Engineer: The site on this Massilia DUF2795 domain-containing protein mixes charged, polar and nonpolar side chains across helices and loops. How does an antibody Fv complement that surface while paying for the water it displaces?

The target is: MAHANPFQIQKFLKGVDYPANKAALIANARKLGADENVCASLDALPDEEFQTPAEVSQAFKGPDDD

The starting Fv is: VH: QVQLVQSGAEVKKPGSSVKVSCKASGYTYSGDYISWVRQAPGQGLEYLGYISLSGTKKNYNEKFKGRVTITADKSTSTAYMELSSLRSEDTAVYYCARGYRDSSTGKTYMVWGQGTMVTVSS VL: DVVMTQSPLSLPVTLGQPASISCRSSQSLVFIGGDTYLNWFQQRPGQSPRRLIYKVSNRDSGVPDRFSGSGSGTDFTLKISRVEAEDVGVYYCMQNLQLPLTFGQGTKLEIK

Here is the predicted structure of the unmutated complex.
Amino acid sequence: MAHANPFQIQKFLKGVDYPANKAALIANARKLGADENVCASLDALPDEEFQTPAEVSQAFKGPDDD
Amino acid sequence: QVQLVQSGAEVKKPGSSVKVSCKASGYTYSGDYISWVRQAPGQGLEYLGYISLSGTKKNYNEKFKGRVTITADKSTSTAYMELSSLRSEDTAVYYCARGYRDSSTGKTYMVWGQGTMVTVSS
Amino acid sequence: DVVMTQSPLSLPVTLGQPASISCRSSQSLVFIGGDTYLNWFQQRPGQSPRRLIYKVSNRDSGVPDRFSGSGSGTDFTLKISRVEAEDVGVYYCMQNLQLPLTFGQGTKLEIK
């Protein structure tokens, strides 16, 4: 299954207060009506807290992305 | 509720190191983060870095690169911040902090440790 | 790094009067999803900092409603509608849009 891009994912993270863990991100996304592709992309994140929204976006980029 | 308890005050000589602990109690998990912030006497707040309790994810403020080491012991839910090559300007209160979500209300709180005074003098 | 600049740095206020503190960031704190990542902290004398406001205008739990936050983009304001004796302390803005987290210099609020 293809991953949703970071911009699509961030739409569904509106309202999140940081720091936030993966479960909180997924719960927020489901509340905003995210489909299973978005939720699967979030579930693929490390089970750790994110201190800023920029860290969430960076977690979807590979090592070679700019 | 999550509480953060820090180690006691330290008096250190220039050139030495100090290691401050921050124990999290209440519900925690390996992905929880502990942030470190300091405050020199009469001055403002300064971010040092963070660590996940698993120890696998860290960030350091570049200002302190090479002098700050942040570690964690997930078995005791304790984070540590070590500052080496101490100078008099490192005299400060060192705080640990994290966000906490109350599951019953859904509200988020910032929880801070009580602070640890580190005094660097000859 | 995002530079946070507060004004005034010292704010003497008569008890019962309003207070207003400004914060300016060196770049927009608005992220792709539309949220703005600006926070306000209070530090009473001899105490650890306490978060008052997150995401510009949301009061943290237990914060009295005489505290309010506003602003957008790079310009933000913390207001206290009627200053009480317990409000003495230093107030900091802070951004958590990106690392490193950065604070304003602080505004010392005093009762005159």
């Amino acid at each position: 299954m293809a991953h949703a891009n970071p911009f699509q994912i961030q739409k569904f993270l509106k309202g999140v207060d940081y720091p936030a863990n993966k479960a909180a991100l997924i719960a927020n996304a489901r509340k905003l009506g995210a489909d299973e592709n978005v939720c699967a992309s979030l579930d693929a994140l490390p089970d750790e807290e994110f201190q800023t929204p920029a860290e969430v976006s960076q977690a979807f980029k590979g090592p070679d992305d700019d | 509720q999550v509480q953060l308890v820090q180690s006691g005050a330290e008096v250190k000589k220039p050139g030495s190191s100090v290691k401050v602990s921050c124990k999290a109690s209440g519900y925690t998990y390996s992905g929880d983060y502990i942030s470190w912030v300091r405050q020199a006497p009469g001055q403002g707040l300064e971010y040092l870095g963070y660590i996940s309790l698993s120890g696998t994810k860290k960030n350091y403020n570049e200002k302190f690169k090479g002098r700050v080491t942040i570690t964690a012991d997930k078995s005791t839910s304790t984070a540590y911040m070590e500052l080496s090559s101490l100078r008099s300007e490192d005299t400060a209160v060192y705080y640990c902090a994290r966000g906490y979500r109350d599951s019953s209300t859904g509200k988020t709180y910032m929880v801070w440790g009580q602070g640890t005074m580190v005094t660097v003098s000859s | 790094d995002v530079v946070m600049t507060q004004s005034p740095l010292s704010l003497p206020v008569t008890l019962g009067q309003p207070a207003s503190i400004s914060c300016r960031s060196s770049q927009s704190l608005v992220f792709i999803g539309g949220d703005t990542y600006l926070n306000w902290f209070q530090q009473r004398p001899g105490q650890s900092p306490r978060r008052l406001i997150y995401k510009v205008s949301n009061r943290d739990s237990g914060v009295p409603d005489r505290f309010s936050g506003s602003g957008s983009g790079t310009d933000f304001t913390l207001k206290i509608s009627r200053v009480e004796a317990e409000d003495v302390g230093v107030y900091y803005c802070m951004q958590n849009l990106q690392l490193p987290l950065t604070f304003g210099q602080g505004t010392k609020l005093e009762i005159k």

Analyst: We can compare each variant with the best so far, the reference. However plausible, these structures and outcomes are all computed, not measured. H: and L: mark the heavy and light chains, numbered sequentially, and unprefixed residues are the target's.

Engineer: Imagine the start with only L:D35Y and L:L101I changed. How does its affinity compare?

Analyst: Predicted affinity is lower, so the start remains the reference. Neither it nor this CDR-L1 and CDR-L3 variant docks reliably, so contacts offer no explanation.

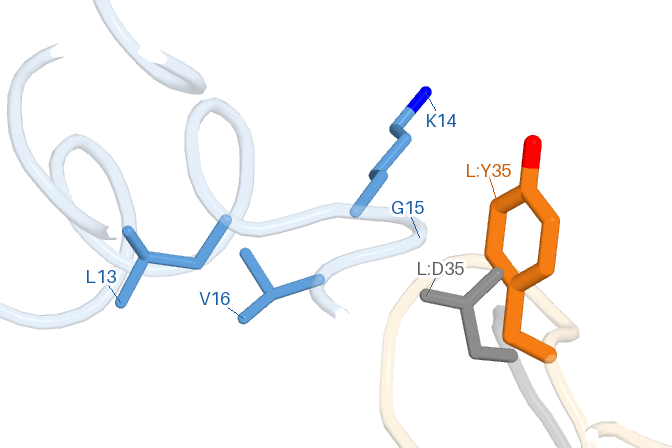
L:D35Y is shown near K14 and G15, with the old side chain gray, the new one orange and target residues blue. Dashes in these pictures mark polar contacts in a single prediction; the discussion ignores those that don't recur across predictions.

Engineer: Would L:G33N lose grip on the target?

Analyst: No, its predicted grip tightens greatly, making it the reference. A well-defined complex appears, with this CDR-L1 asparagine against Q10 and K14 and its backbone hydrogen-bonded to K14. Replacing flexible glycine may steady the loop.

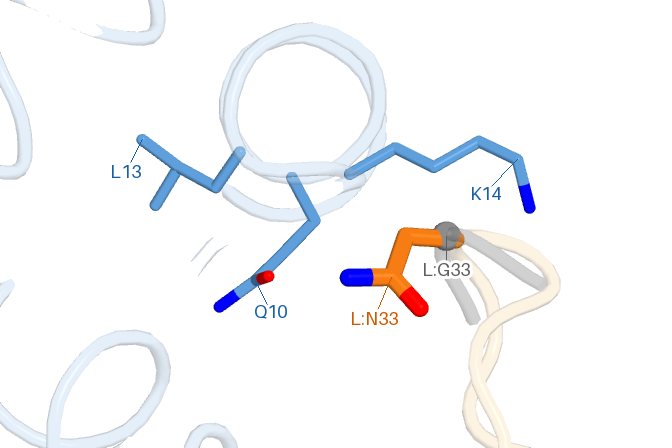
L:G33N is shown with Q10, L13 and K14.

Engineer: Weaker or stronger with L:D35Y alone?

Analyst: Much weaker, by prediction. The aspartate forms a salt bridge with K14 and a hydrogen bond to the G15 backbone. Tyrosine lacks the charge, which may be why the docking becomes uncertain.

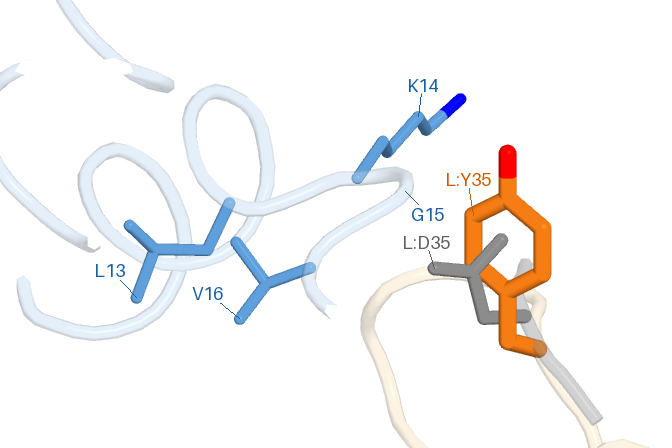
L:D35Y is shown with K14, G15 and V16.

Engineer: Is H:R101F tolerated without loss of affinity?

Analyst: Yes, predicted affinity is about unchanged, and the reference stays. Either CDR-H3 side chain rests on A24, suggesting the charge is dispensable. Elsewhere, H:Y33 trades its P19 contact for a hydrogen bond to the E49 backbone, and L:K55 reaches V16.

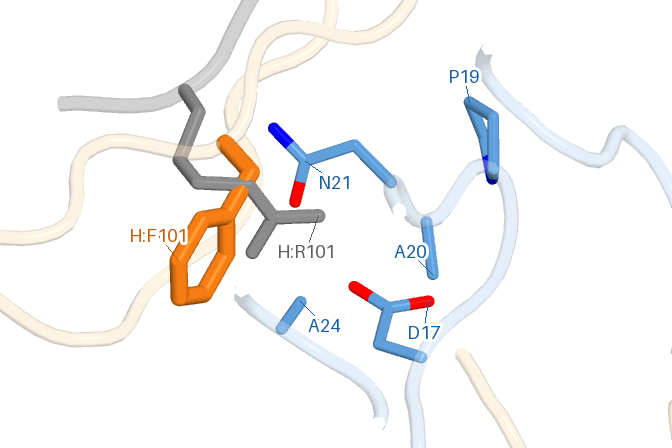
H:R101F is shown with P19, N21 and A24.

Engineer: What would you expect from L:Y54N with L:Q98N?

Analyst: Expect weaker binding. Framework residue L:54 still meets D17, while the shortened L:98 in CDR-L3 grazes T52 but no longer A54. These small changes single out neither edit.

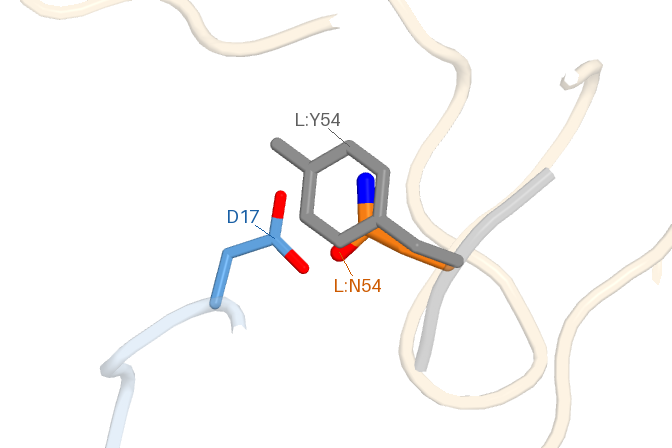
L:Y54N is shown with D17.

Engineer: Are L:I32Y and L:N96S together likely to hurt the interaction?

Analyst: Yes, they are predicted to hurt it badly. In the reference, L:I32 lies against F7 and Q10, and L:N96 in CDR-L3 hydrogen-bonds to the Y18 backbone. The variant has no dependable placement. Extra bulk, a shorter polar reach or both could be responsible.

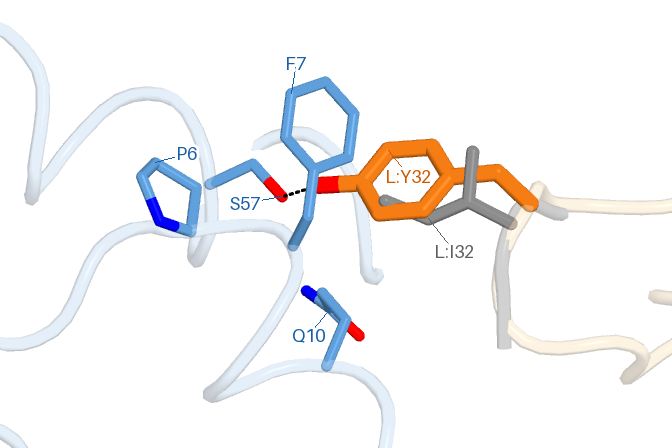
L:I32Y is shown with F7 and Q10.

Engineer: Imagine changing only H:S35Y. How does affinity compare?

Analyst: It is predicted to fall below the reference. The CDR-H1 serine only brushes Q51, whereas tyrosine presses against it and forms a hydrogen bond. Those gains don't explain the loss.

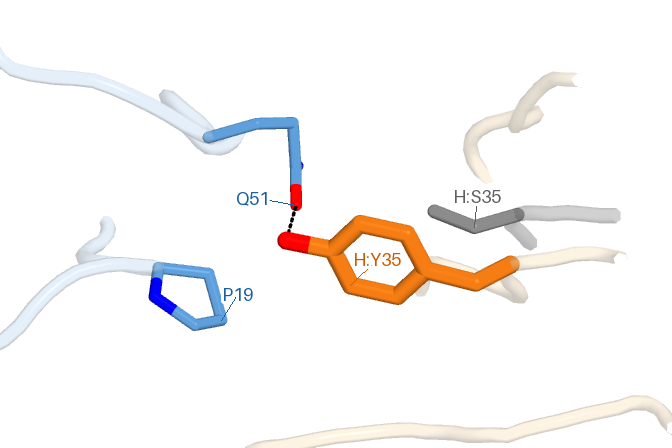
H:S35Y is shown with P19 and Q51.

Engineer: Would the L:N33Y variant lose grip?

Analyst: Yes, its modelled grip loosens. Tyrosine keeps the Q10 contact and the backbone bond to K14, adds contacts with F7 and K11, and hydrogen-bonds to the F7 backbone. But L:D35 loses its salt bridge to K14, which may outweigh all that.

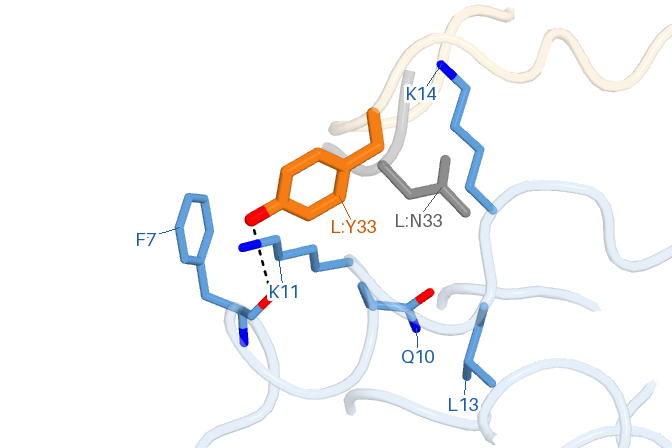
L:N33Y is shown with F7, Q10, K11 and K14.

Engineer: Weaker or stronger with L:L101D?

Analyst: Far weaker in the prediction, with no clear binding position. This CDR-L3 leucine only skims T52, so target contacts say little. A charge may be costly where leucine could support the loop.

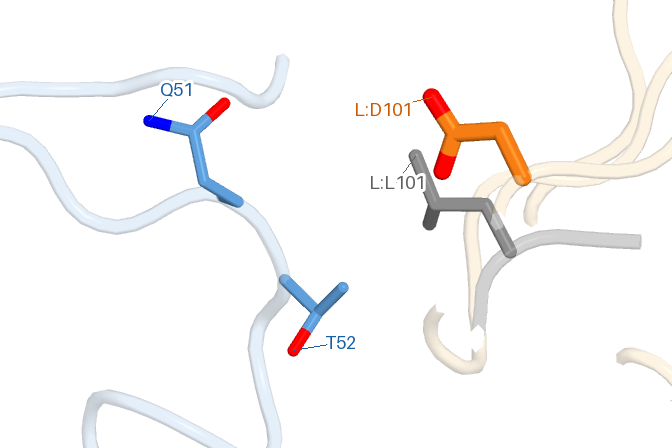
L:L101D is shown with Q51 and T52.

Engineer: Is H:T108E tolerated?

Analyst: No, predicted affinity drops sharply and the complex becomes ill-defined. The CDR-H3 threonine lightly contacts D17 and P19, so glutamate may be repelled by D17.

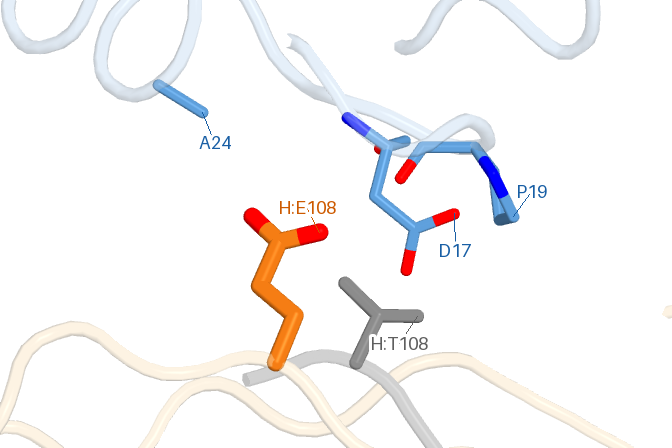
H:T108E is shown with D17, P19 and A24.

Engineer: What would you expect from L:N33G plus L:Y37R?

Analyst: Expect much weaker binding, without a trustworthy pose. This undoes the helpful asparagine and removes a CDR-L1 ring that sits against Y18 and P53. The reversal alone could account for it, so arginine's effect is unknown.

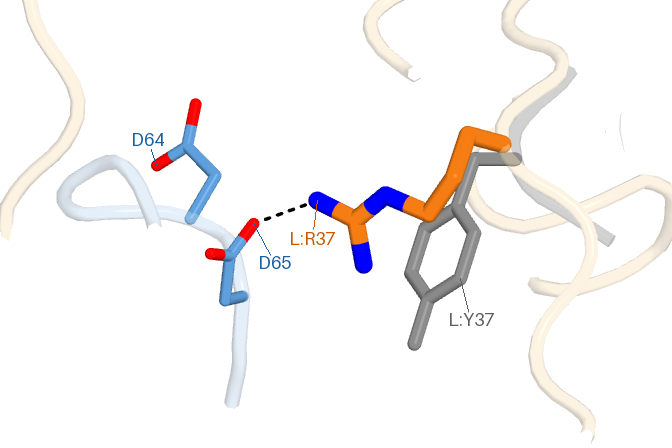
L:Y37R is shown with D64 and D65, the old binder laid onto the new pose.

Engineer: Is H:Y50L likely to hurt?

Analyst: No, the predicted interaction stays about the same, and the reference is kept. The CDR-H2 tyrosine contacts Q51 and hydrogen-bonds to E55, while leucine just grazes Q51. H:T56 also loses its bond to E48, and H:T108 replaces H:Y33 against P19. Those hydrogen bonds seem to contribute little overall.

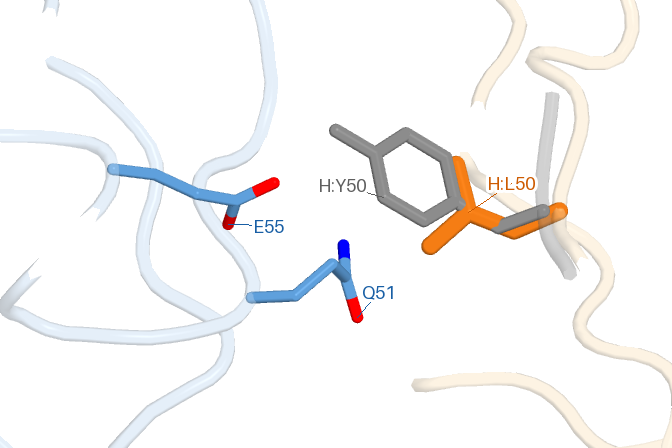
H:Y50L is shown with Q51 and E55.

Engineer: Imagine H:R101Y together with H:M110I. How does affinity compare?

Analyst: Predicted affinity is higher, and both edits enter the reference. In CDR-H3, tyrosine covers A23 as well as A24, and isoleucine settles onto P19, which methionine hardly reaches. L:K55 also meets V16. Closer nonpolar fit may explain the gain, but neither edit is isolated.

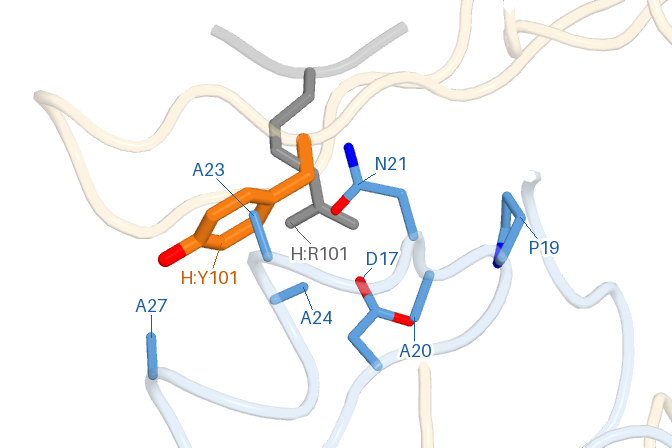
H:R101Y is shown with P19, A23 and A24.

Engineer: Would L:F31R lose grip?

Analyst: Yes, its computed grip loosens. The CDR-L1 phenylalanine spans Q10, P53 and A54. Arginine keeps only P53, though it hydrogen-bonds to S57. L:I32 also leaves Q10, and H:K57 loses its salt bridge with E55. A flat ring seems to suit this patch better.

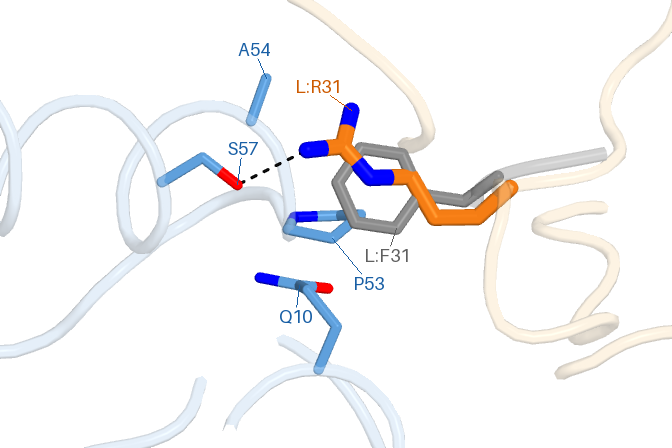
L:F31R is shown with Q10, P53, A54 and S57.

Engineer: Weaker or stronger with H:G99I and L:N33D?

Analyst: Weaker, as modelled. The new CDR-H3 isoleucine meets P19, but H:I110 loses it. Aspartate only brushes Q10, K14 and their neighbours, and the backbone bond to K14 shifts to L:G34. Either rearrangement could carry the cost.

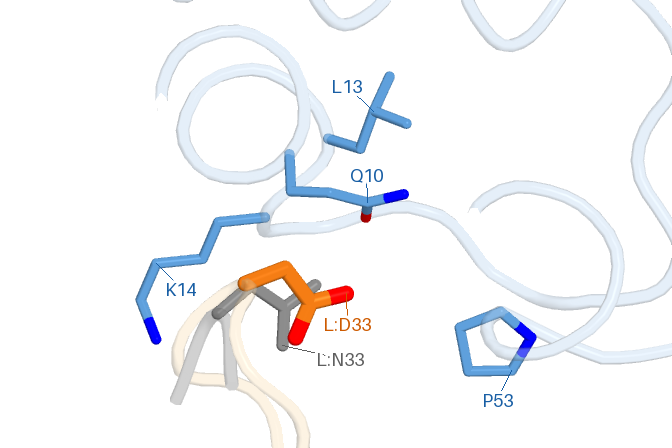
L:N33D is shown with Q10, L13, K14 and P53.

Engineer: Is H:T108I tolerated without loss?

Analyst: No, predicted affinity falls. Isoleucine makes fuller contact with D17, P19 and A20, and H:S35 gains a hydrogen bond to Q51, so no lost contact explains it. Given the glutamate result, a small, neutral, polar residue may fit best beside D17.

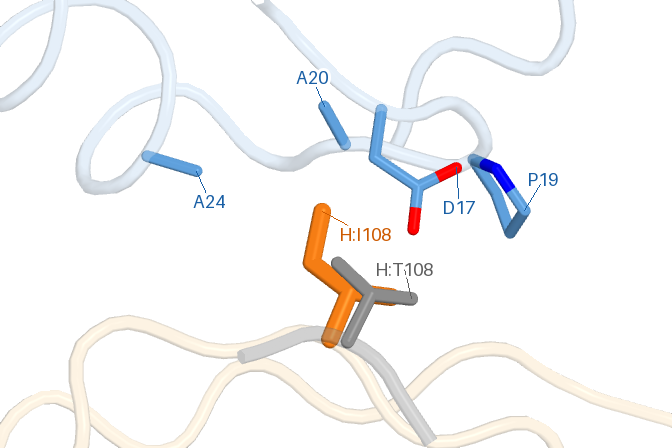
H:T108I is shown with D17, P19 and A20.

Engineer: What would you expect from L:L99G?

Analyst: Expect roughly unchanged binding, so the reference stands. The CDR-L3 leucine leans on T52 and E55, while glycine scarcely reaches T52, and the H:K57 salt bridge to E55 disappears. These contacts appear expendable.

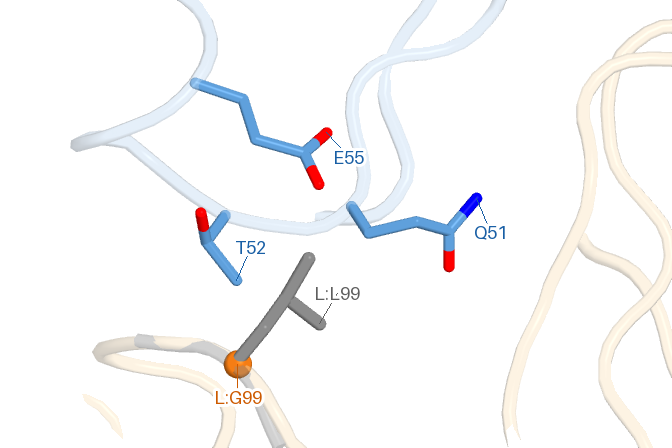
L:L99G is shown with Q51, T52 and E55.

Engineer: Is H:Y33A likely to hurt the interaction?

Analyst: No, it is predicted to help greatly, and it becomes the reference. Alanine in CDR-H1 keeps the E49 contact and gives up Q51. In CDR-H2, H:S52 and H:S54 now hydrogen-bond to E48, and H:K57 rests against F50. Removing the bulky ring may let that loop approach the target.

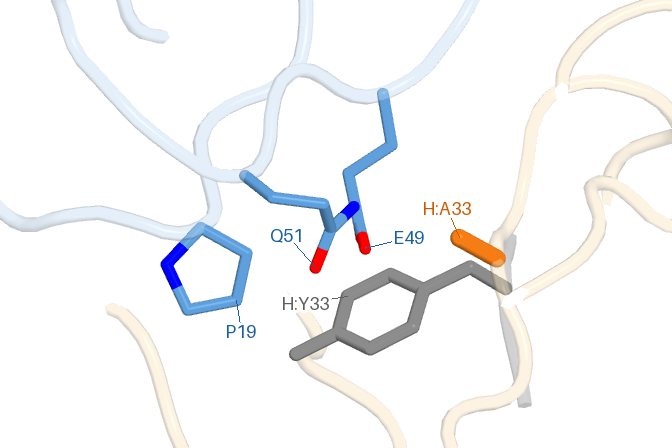
H:Y33A is shown with P19, E49 and Q51.

Engineer: Which design is best overall?

Analyst: The one carrying L:G33N, H:R101Y, H:M110I and H:Y33A. It has a confidently modelled interface and is predicted to bind far better than the start.

Its sequence is: VH: QVQLVQSGAEVKKPGSSVKVSCKASGYTYSGDAISWVRQAPGQGLEYLGYISLSGTKKNYNEKFKGRVTITADKSTSTAYMELSSLRSEDTAVYYCARGYYDSSTGKTYIVWGQGTMVTVSS VL: DVVMTQSPLSLPVTLGQPASISCRSSQSLVFINGDTYLNWFQQRPGQSPRRLIYKVSNRDSGVPDRFSGSGSGTDFTLKISRVEAEDVGVYYCMQNLQLPLTFGQGTKLEIK

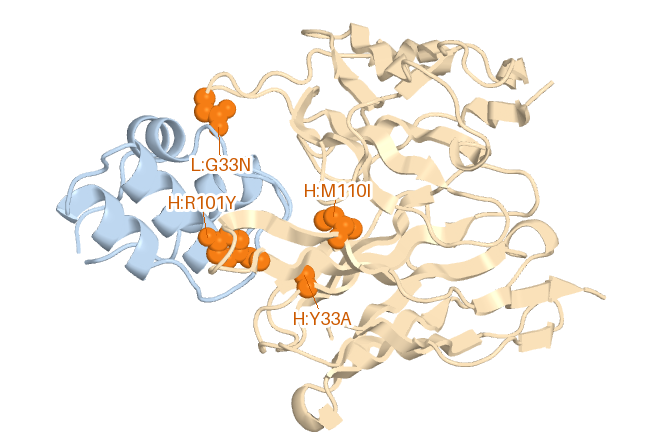
The final complex is shown with the target pale blue, the binder pale orange and side chains that differ from the start as orange spheres.

Engineer: What does this target want from a binder?

Analyst: The predictions favor a CDR-L1 anchored around Q10 and K14, with asparagine at L:33, a negative charge at L:35 and an aromatic ring at L:31. The best design also keeps nonpolar L:I32 on F7, aromatic L:Y37 on Y18 and P53, and polar L:N96 at the Y18 backbone, though their separate contributions are unknown.

On the heavy chain, they favor a small residue at H:33, with CDR-H2 hydroxyls reaching E48. They also favor tyrosine at H:101 paired with isoleucine at H:110 over A23, A24 and P19, and threonine at H:108. H:50 and L:99 appear more forgiving.

They argue against tyrosine at L:33, L:35, H:33 or H:35, an acid at L:101 or H:108, arginine at L:31 and isoleucine at H:108. On this surface, a side chain that adds contacts often lowers predicted affinity, so judge each edit by what its neighbours gain or lose as well.